# Minibinder designs against the methylase UbiE

The target is the ubiquinone/menaquinone biosynthesis C-methylase UbiE from Tepidibacillus.

Target sequence: MGHRFDPIHAGKLNNEERRKMLPPDKVLQYLDLKKEDTVLDLGAGTGYFSIPIAKLVKKVISVDVSEEMLDHLKQELEREKIDNIETILHEIETLPFNDRIADKVILSLVLHEVKDLNQTIREIRRVLHPKGKLLVIEWEKKISKSGPPIEERLESFQLKRVLEDNYFQVSLKRINPDQYLLIGELKKD

Starting minibinder: MSLFERARSLFRAFERTRDPRRKLRLYRAFLPYYERFMRTARNSRERRNANAMLEIMEAQLREEE

Predicted structure:
Amino acid sequence: MGHRFDPIHAGKLNNEERRKMLPPDKVLQYLDLKKEDTVLDLGAGTGYFSIPIAKLVKKVISVDVSEEMLDHLKQELEREKIDNIETILHEIETLPFNDRIADKVILSLVLHEVKDLNQTIREIRRVLHPKGKLLVIEWEKKISKSGPPIEERLESFQLKRVLEDNYFQVSLKRINPDQYLLIGELKKD
Amino acid sequence: MSLFERARSLFRAFERTRDPRRKLRLYRAFLPYYERFMRTARNSRERRNANAMLEIMEAQLREEE
């Protein structure tokens, strides 16, 4: 399976299409963002969610392995004079943060890229406040116009089960035909 | 040099120049390496990184009008 190259239609989810399918104002409602929150955007890319989140919260920490994406985000931050986003060049399977530093965590279209899913989720659980929320956005495991090959996708109920096995109470939501949302809260002791 | 590294080198040159004509030439030079890389990419992370470079370049070319 290969993507045929087309400069306008290269089989990727471009920003215009992303705004139609995953509009930040609709998606971010599931995180219940508070003005005092510290939010961790894992796999932040060029800041699609980091930037609108920063307008609503105290601090955003944007983590990605791509120097190119984070450099682009930094340029955007300077241009828009955004001063409450910190960028961290790092993998997400192990996180360079203390326990319970984040009120909210978001992973958008990145969790299917990790090599150790359970380790990644354990690290998320470690850094998330006990009353915090997790939002995972992932591709439906079905044929679609955009996205990774089906064999690399995480099936929604399977990923929900993995989160539950890692002590999250999880709700599944769908706002478009090609992605699903998992909203996680840590289970009470 | 790998296909990805060749593409990335052209992307970085694209980012350094302010000359719209040079940006367009670098974008055109980038496309063959991008396409070949996408045909051989092993996983979603590699594909996402290459697609990010393409998206950034195309967005900047539209802004330069």

The structures are computed, and every effect on binding is likewise a calculation, drawn from how a structure prediction model judges the interface, not a measurement.

1. The parent, meaning the best design so far, is here the starting minibinder. The design is F11Y + Y27W. Phe11, on the binder's first helix, lies against target Glu68, while Tyr27, on the second helix, makes slight contact with target Phe5 and Pro7. The design ranks better than the parent and replaces it, so both swaps carry forward. Tyr11 still lies against Glu68, and Trp27 now rests firmly on Phe5 and Asp6. The larger aromatic surface of tryptophan probably helps, though the two swaps are not tested apart.

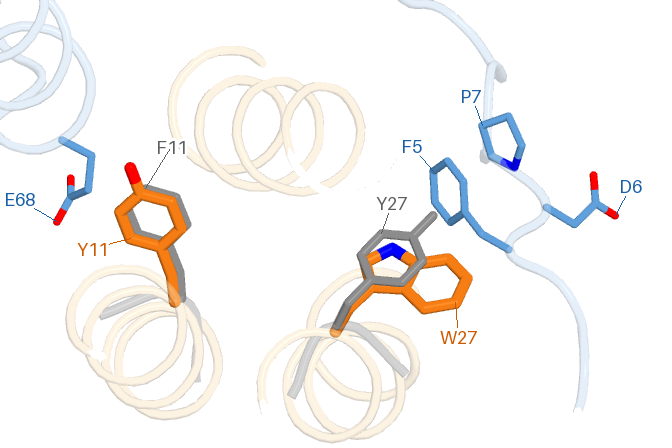
Close-up of F11Y and Y27W, with the old side chains gray, the new ones orange and target residues Phe5, Asp6, Pro7 and Glu68 blue. Here and below, any dashes link polar atoms that lie close in one sampled model; the description keeps to bonds found in a majority of the models.

2. The next design is R47Y + E55Y, both on the third helix. In the parent, Arg47 lies against target Pro149 and forms a salt bridge, a pairing of opposite charges, with target Glu152. Glu55 has only light contact with target Lys12, Leu13 and Asn15. Predicted binding is reduced, and the parent stays. Tyr47 now sits against Gly147 and Pro148 and hydrogen-bonds to the backbone of Gly147, while Tyr55 has light contact with Asn15 and Thr46. Losing the charge pair with Glu152 may be part of the cost, but the pair of swaps cannot be divided.

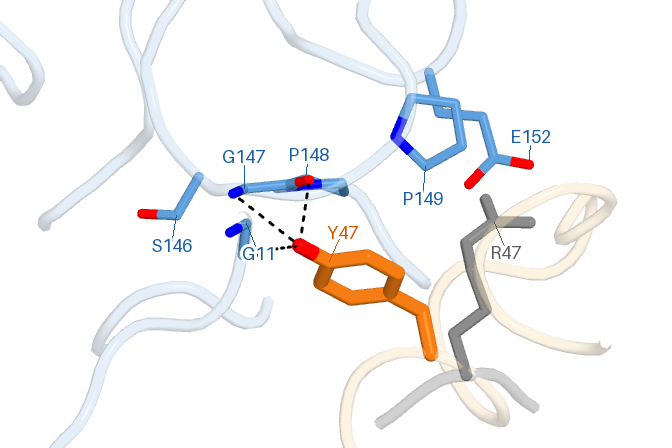
Close-up of R47Y, with target residues including Gly147, Pro148, Pro149 and Glu152.

3. R28E reverses a charge on the second helix, where Arg28 just reaches target His3. The design ranks worse than the parent, which is kept. Glu28 actually rests more fully on His3, so the local contact does not explain the result. The losses appear on the third helix instead: Ser44 no longer makes its backbone hydrogen bond to target Glu152, Arg45 leaves Glu113, and Met53 leaves Glu68.

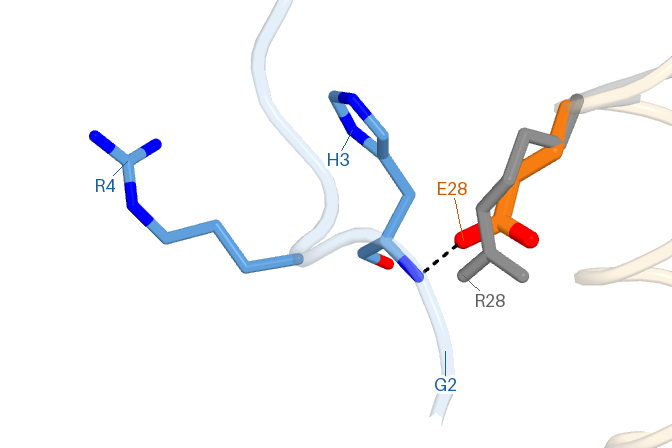
Close-up of R28E, with target residues Gly2, His3 and Arg4.

4. R62F acts near the end of the third helix, where Arg62 lies against target Phe5. This swap ranks lower than the parent, and it is not carried forward. Phe62 holds no lasting contact with the target, and the whole binder shifts in the model. Trp27 loses Phe5, Leu31 loses Ile8, and Arg45 loses its salt bridge with Glu93. The wider loss of contacts probably matters more than the one side chain.

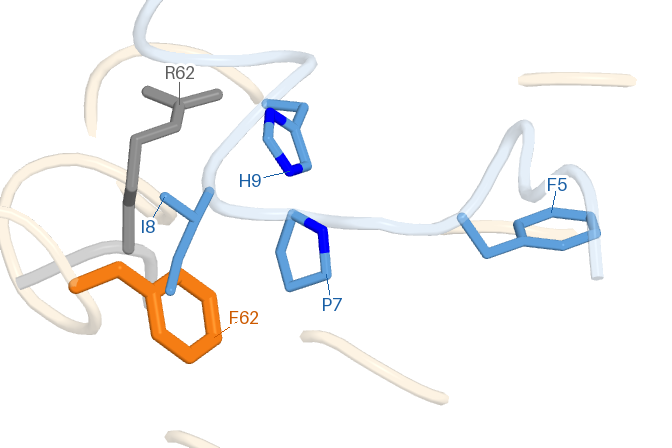
Close-up of R62F, with target residues Phe5, Pro7, Ile8 and His9.

5. R45Y is a single swap on the third helix. Arg45 rests against target Val65 and Glu113 and forms a salt bridge with target Glu93. Predicted binding is reduced, so Arg45 remains in the parent. Tyr45 still covers Val65 and adds Ser66, but the charge pair is gone. Tyrosine carries no positive charge to offer this acidic patch, which is a likely reason for the drop.

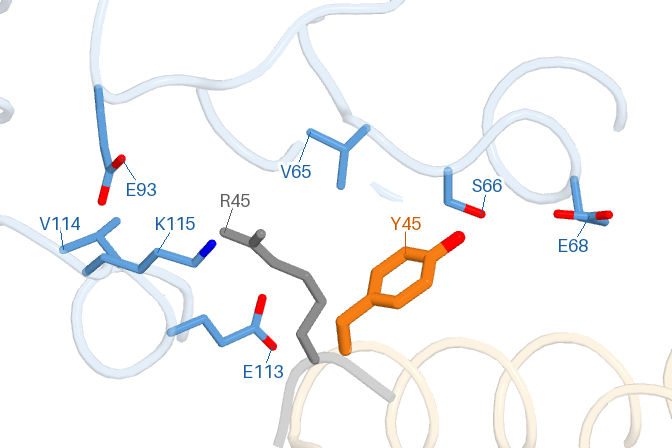
Close-up of R45Y, with target residues including Val65, Ser66, Glu93 and Glu113.

6. R45Y + N51Y places two tyrosines on the third helix. Arg45 has the contacts just described, and Asn51 lies against target Lys12. The design ranks worse, and the parent is unchanged. The model does not settle either new side chain into a reliable position, so no new contacts can be described. R45Y alone already ranks worse, which leaves the share due to N51Y unknown.

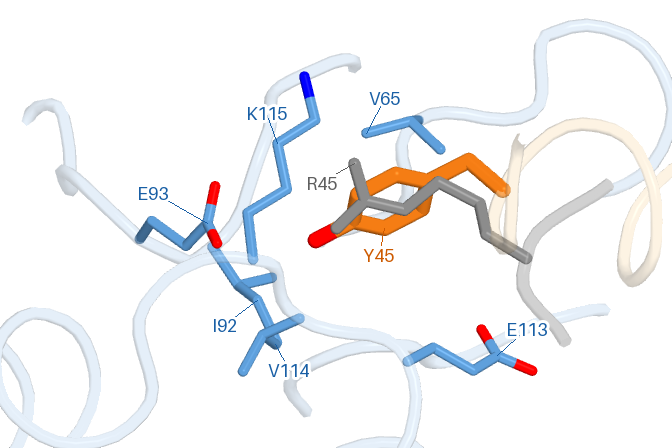
Close-up of R45Y in the design that also carries N51Y, with target residues including Val65, Glu93 and Glu113.

7. R47T replaces a long, charged side chain with a short, neutral one. Arg47 lies against target Pro149 and pairs with target Glu152. The swap ranks lower, and the parent keeps its arginine. Thr47 has no stable contact with the target. It is probably too short to replace the packing, and it has no charge to pair with Glu152.

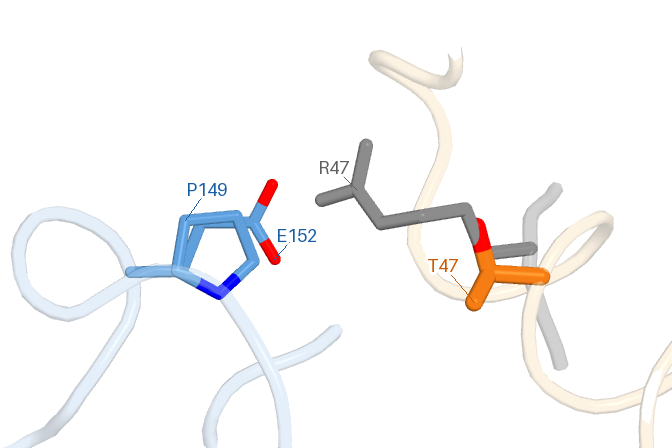
Close-up of R47T, with target residues Pro149 and Glu152.

8. W27Y + S44G changes the second helix and the start of the third. Trp27 rests on target Phe5 and Asp6, while Ser44 hydrogen-bonds to target Glu152 through both its backbone and its side chain. Predicted binding is about unchanged, and the parent stays as it is. Tyr27 keeps only a light touch on Pro7, and Gly44 only grazes Glu113 and Glu152. The contacts do not explain why so much can be lost at so little cost, and one swap may be offsetting the other.

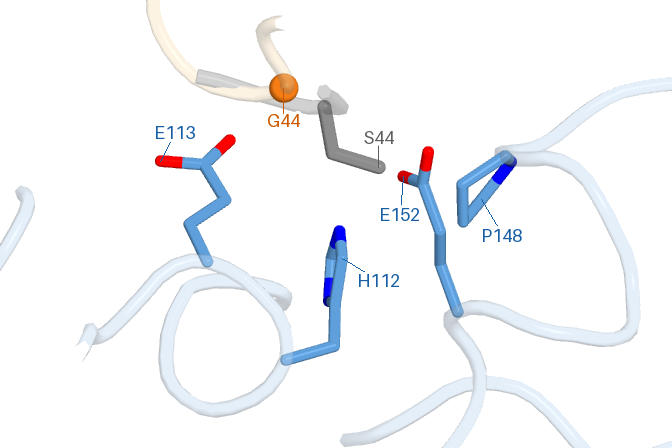
Close-up of S44G, with target residues His112, Glu113, Pro148 and Glu152.

9. E65Q removes the charge from the binder's last residue, in a loop after the third helix. Glu65 forms a salt bridge with target Arg4. The design ranks about level with the parent, which is retained. Gln65 has just a slight contact with Phe5. A charge pair at the loose end of a chain may simply add little.

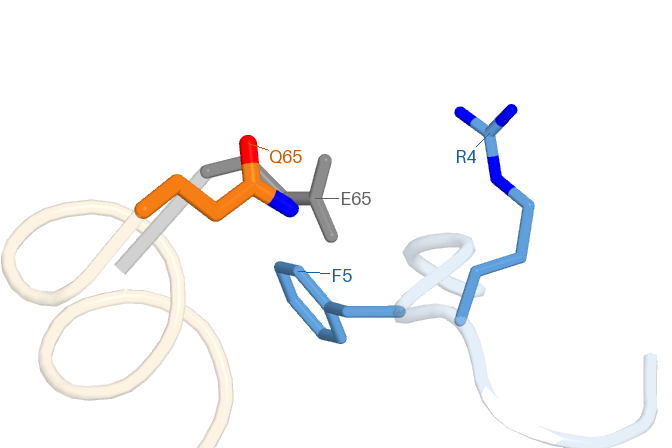
Close-up of E65Q, with target residues Arg4 and Phe5.

10. Y11R puts a positive charge on the first helix, where Tyr11 lies against target Glu68. The design ranks far worse, and Tyr11 stays in the parent. The model gives Arg11 no dependable position. Opposite charges might be expected to suit Glu68, so charge alone is evidently not enough here, and the contacts do not show why the drop is so large.

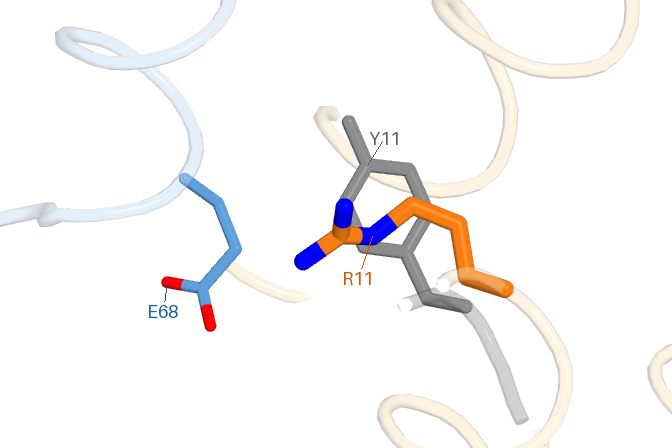
Close-up of Y11R, with target residue Glu68.

11. E65D shortens the last residue by one carbon but keeps its negative charge. Glu65 pairs with target Arg4. Predicted binding is again about unchanged, and the parent remains. Asp65 has no lasting contact with the target. The shorter side chain probably falls short of Arg4, and the pairing does not seem to be needed.

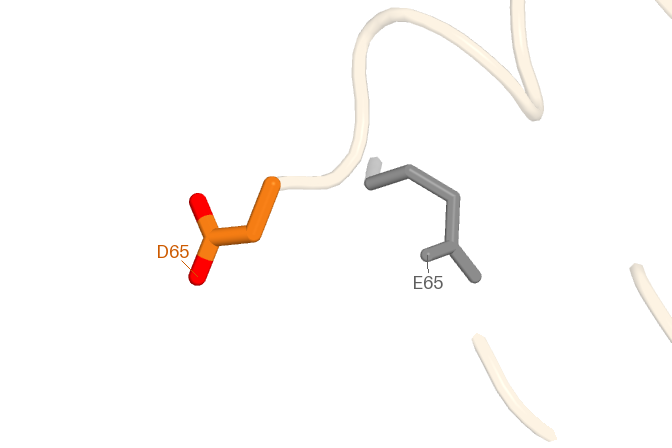
Close-up of E65D, with the old binder laid onto the new pose and no target residue close enough to be drawn.

12. N49I exchanges a polar side chain for a nonpolar one on the third helix. Asn49 makes slight contact with target Val65 and Ser66. The design ranks better and becomes the new parent, so Ile49 carries forward. Ile49 now lies firmly against Ser66, although the backbone hydrogen bond from Ser44 to Glu152 is lost. A nonpolar side chain probably suits this spot better than asparagine, whose polar group had found no firm partner.

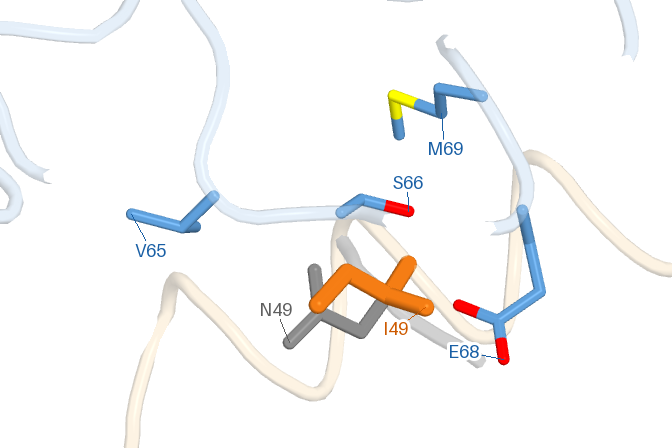
Close-up of N49I, with target residues Val65, Ser66, Glu68 and Met69.

13. M53F brings an aromatic ring to the third helix, where Met53 rests on target Glu68. Predicted binding is improved, and Phe53 joins the parent. Phe53 covers both Glu68 and Met69, and binder Arg12 now also lies against Glu68. Some contacts go, among them the salt bridge between Arg45 and Glu93. The broader nonpolar surface over Met69 is a likely source of the gain.

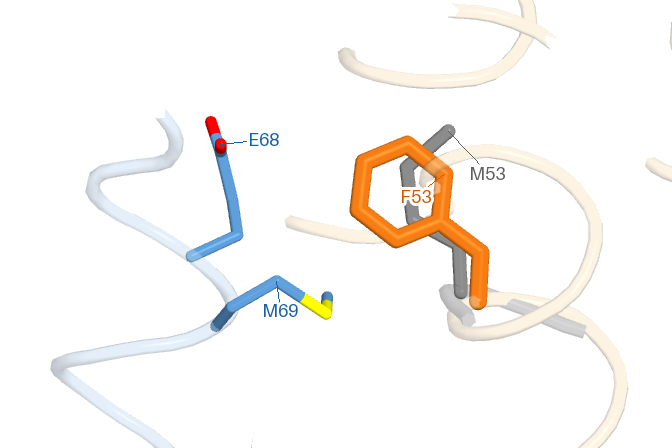
Close-up of M53F, with target residues Glu68 and Met69.

14. R48N + R62Y removes two arginines from the third helix. Arg48 forms salt bridges with target Asp64 and Glu113 and lies against Val110, while Arg62 rests on target Phe5 and Gly11. The design ranks far worse, and the parent keeps both arginines. Asn48 retains a hydrogen bond to Glu113, and Tyr62 sits on Phe5 and Lys12. The loss of two charge pairs at position 48 may weigh heavily, but the swaps are not separated.

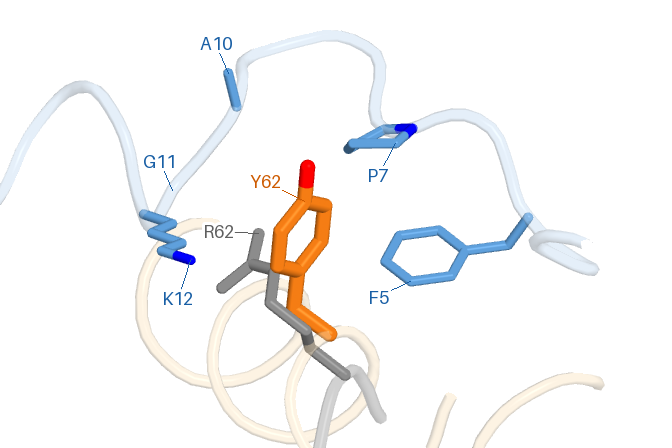
Close-up of R62Y, with target residues including Phe5, Gly11 and Lys12.

15. L31F + A52F adds bulk on the second and third helices. Leu31 lies against target Ile8, and Ala52 against target Met69. The design ranks about the same as the parent, which stays in place. Phe31 keeps Ile8, and Phe52 spreads over Thr46, Glu68, Met69 and His72, while neighboring Phe53 loses Met69. The new ring may be partly taking over contact that Phe53 already supplied.

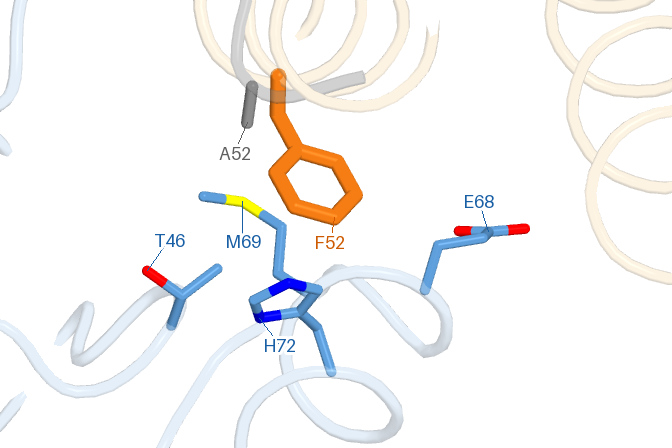
Close-up of A52F, with target residues Thr46, Glu68, Met69 and His72.

16. R6E + Q60E adds negative charge on the first and third helices. Neither Arg6 nor Gln60 has a stable contact with the target. Predicted binding is effectively unchanged, and neither swap is carried forward. Glu6 and Glu60 are also without target contact, which fits the flat result.

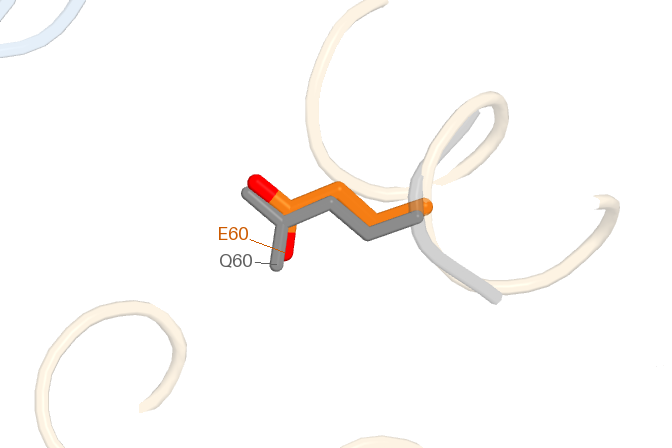
Close-up of Q60E, with no target residue close enough to be drawn.

17. A52G trims the third helix to its smallest residue at a position where Ala52 lies against target Met69. The design ranks better and becomes the parent, with Gly52 in place. Gly52 itself only grazes Met69, but binder Ile56 now reaches both Thr46 and Met69. Removing the methyl group may give Ile56 room to settle, even though glycine usually makes a helix more flexible.

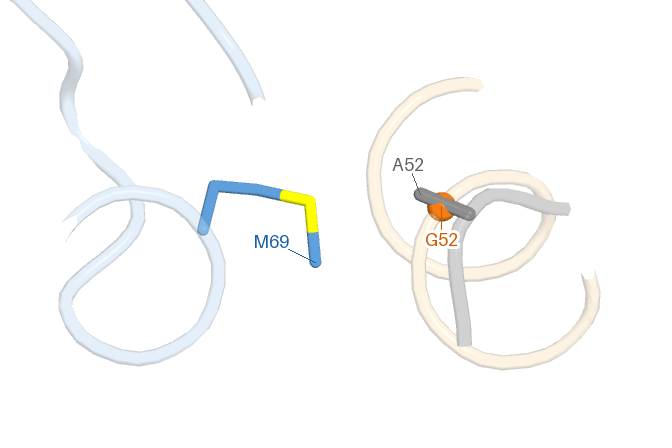
Close-up of A52G, with target residue Met69.

The best design overall is this last one, which carries F11Y, Y27W, N49I, A52G and M53F and ranks far better than the starting minibinder.

Final design: MSLFERARSLYRAFERTRDPRRKLRLWRAFLPYYERFMRTARNSRERRIANGFLEIMEAQLREEE

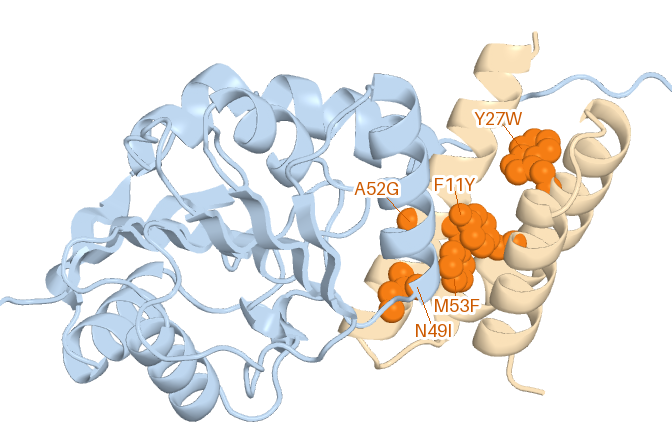
The whole final complex, with the target pale blue, the binder pale orange and the side chains that differ from the start shown as orange spheres.

What this target wants, as far as the predictions go, is a third helix that combines positive charge with nonpolar surface. Arginine is favored at 45 and 47, where it can meet the target's acidic Glu113 and Glu152; single swaps to Tyr45 and Thr47 both rank worse. Arg48, facing Asp64 and Glu113, probably belongs with them, but its only test came with a second swap. Arg62 also looks worth keeping near Phe5, since Phe62 alone ranks worse and Tyr62 does so in a pair.

Between these charges, the predictions favor isoleucine at 49, phenylalanine at 53 over Glu68 and Met69, and glycine at 52, where a small residue seems to serve Ile56 better than added bulk. On the first helix, an aromatic residue suits position 11, and arginine there is strongly disfavored. Tryptophan at 27 covers Phe5 and Asp6, but its benefit is never isolated, and tyrosine in a paired design costs nothing clear.

The predictions advise against giving up the arginines at 45 and 47 for neutral residues, or reversing the charge at 28. Position 65 tolerates change, and 6 and 60, tested together, appear to do so as well; effort is better spent where the binder meets the target.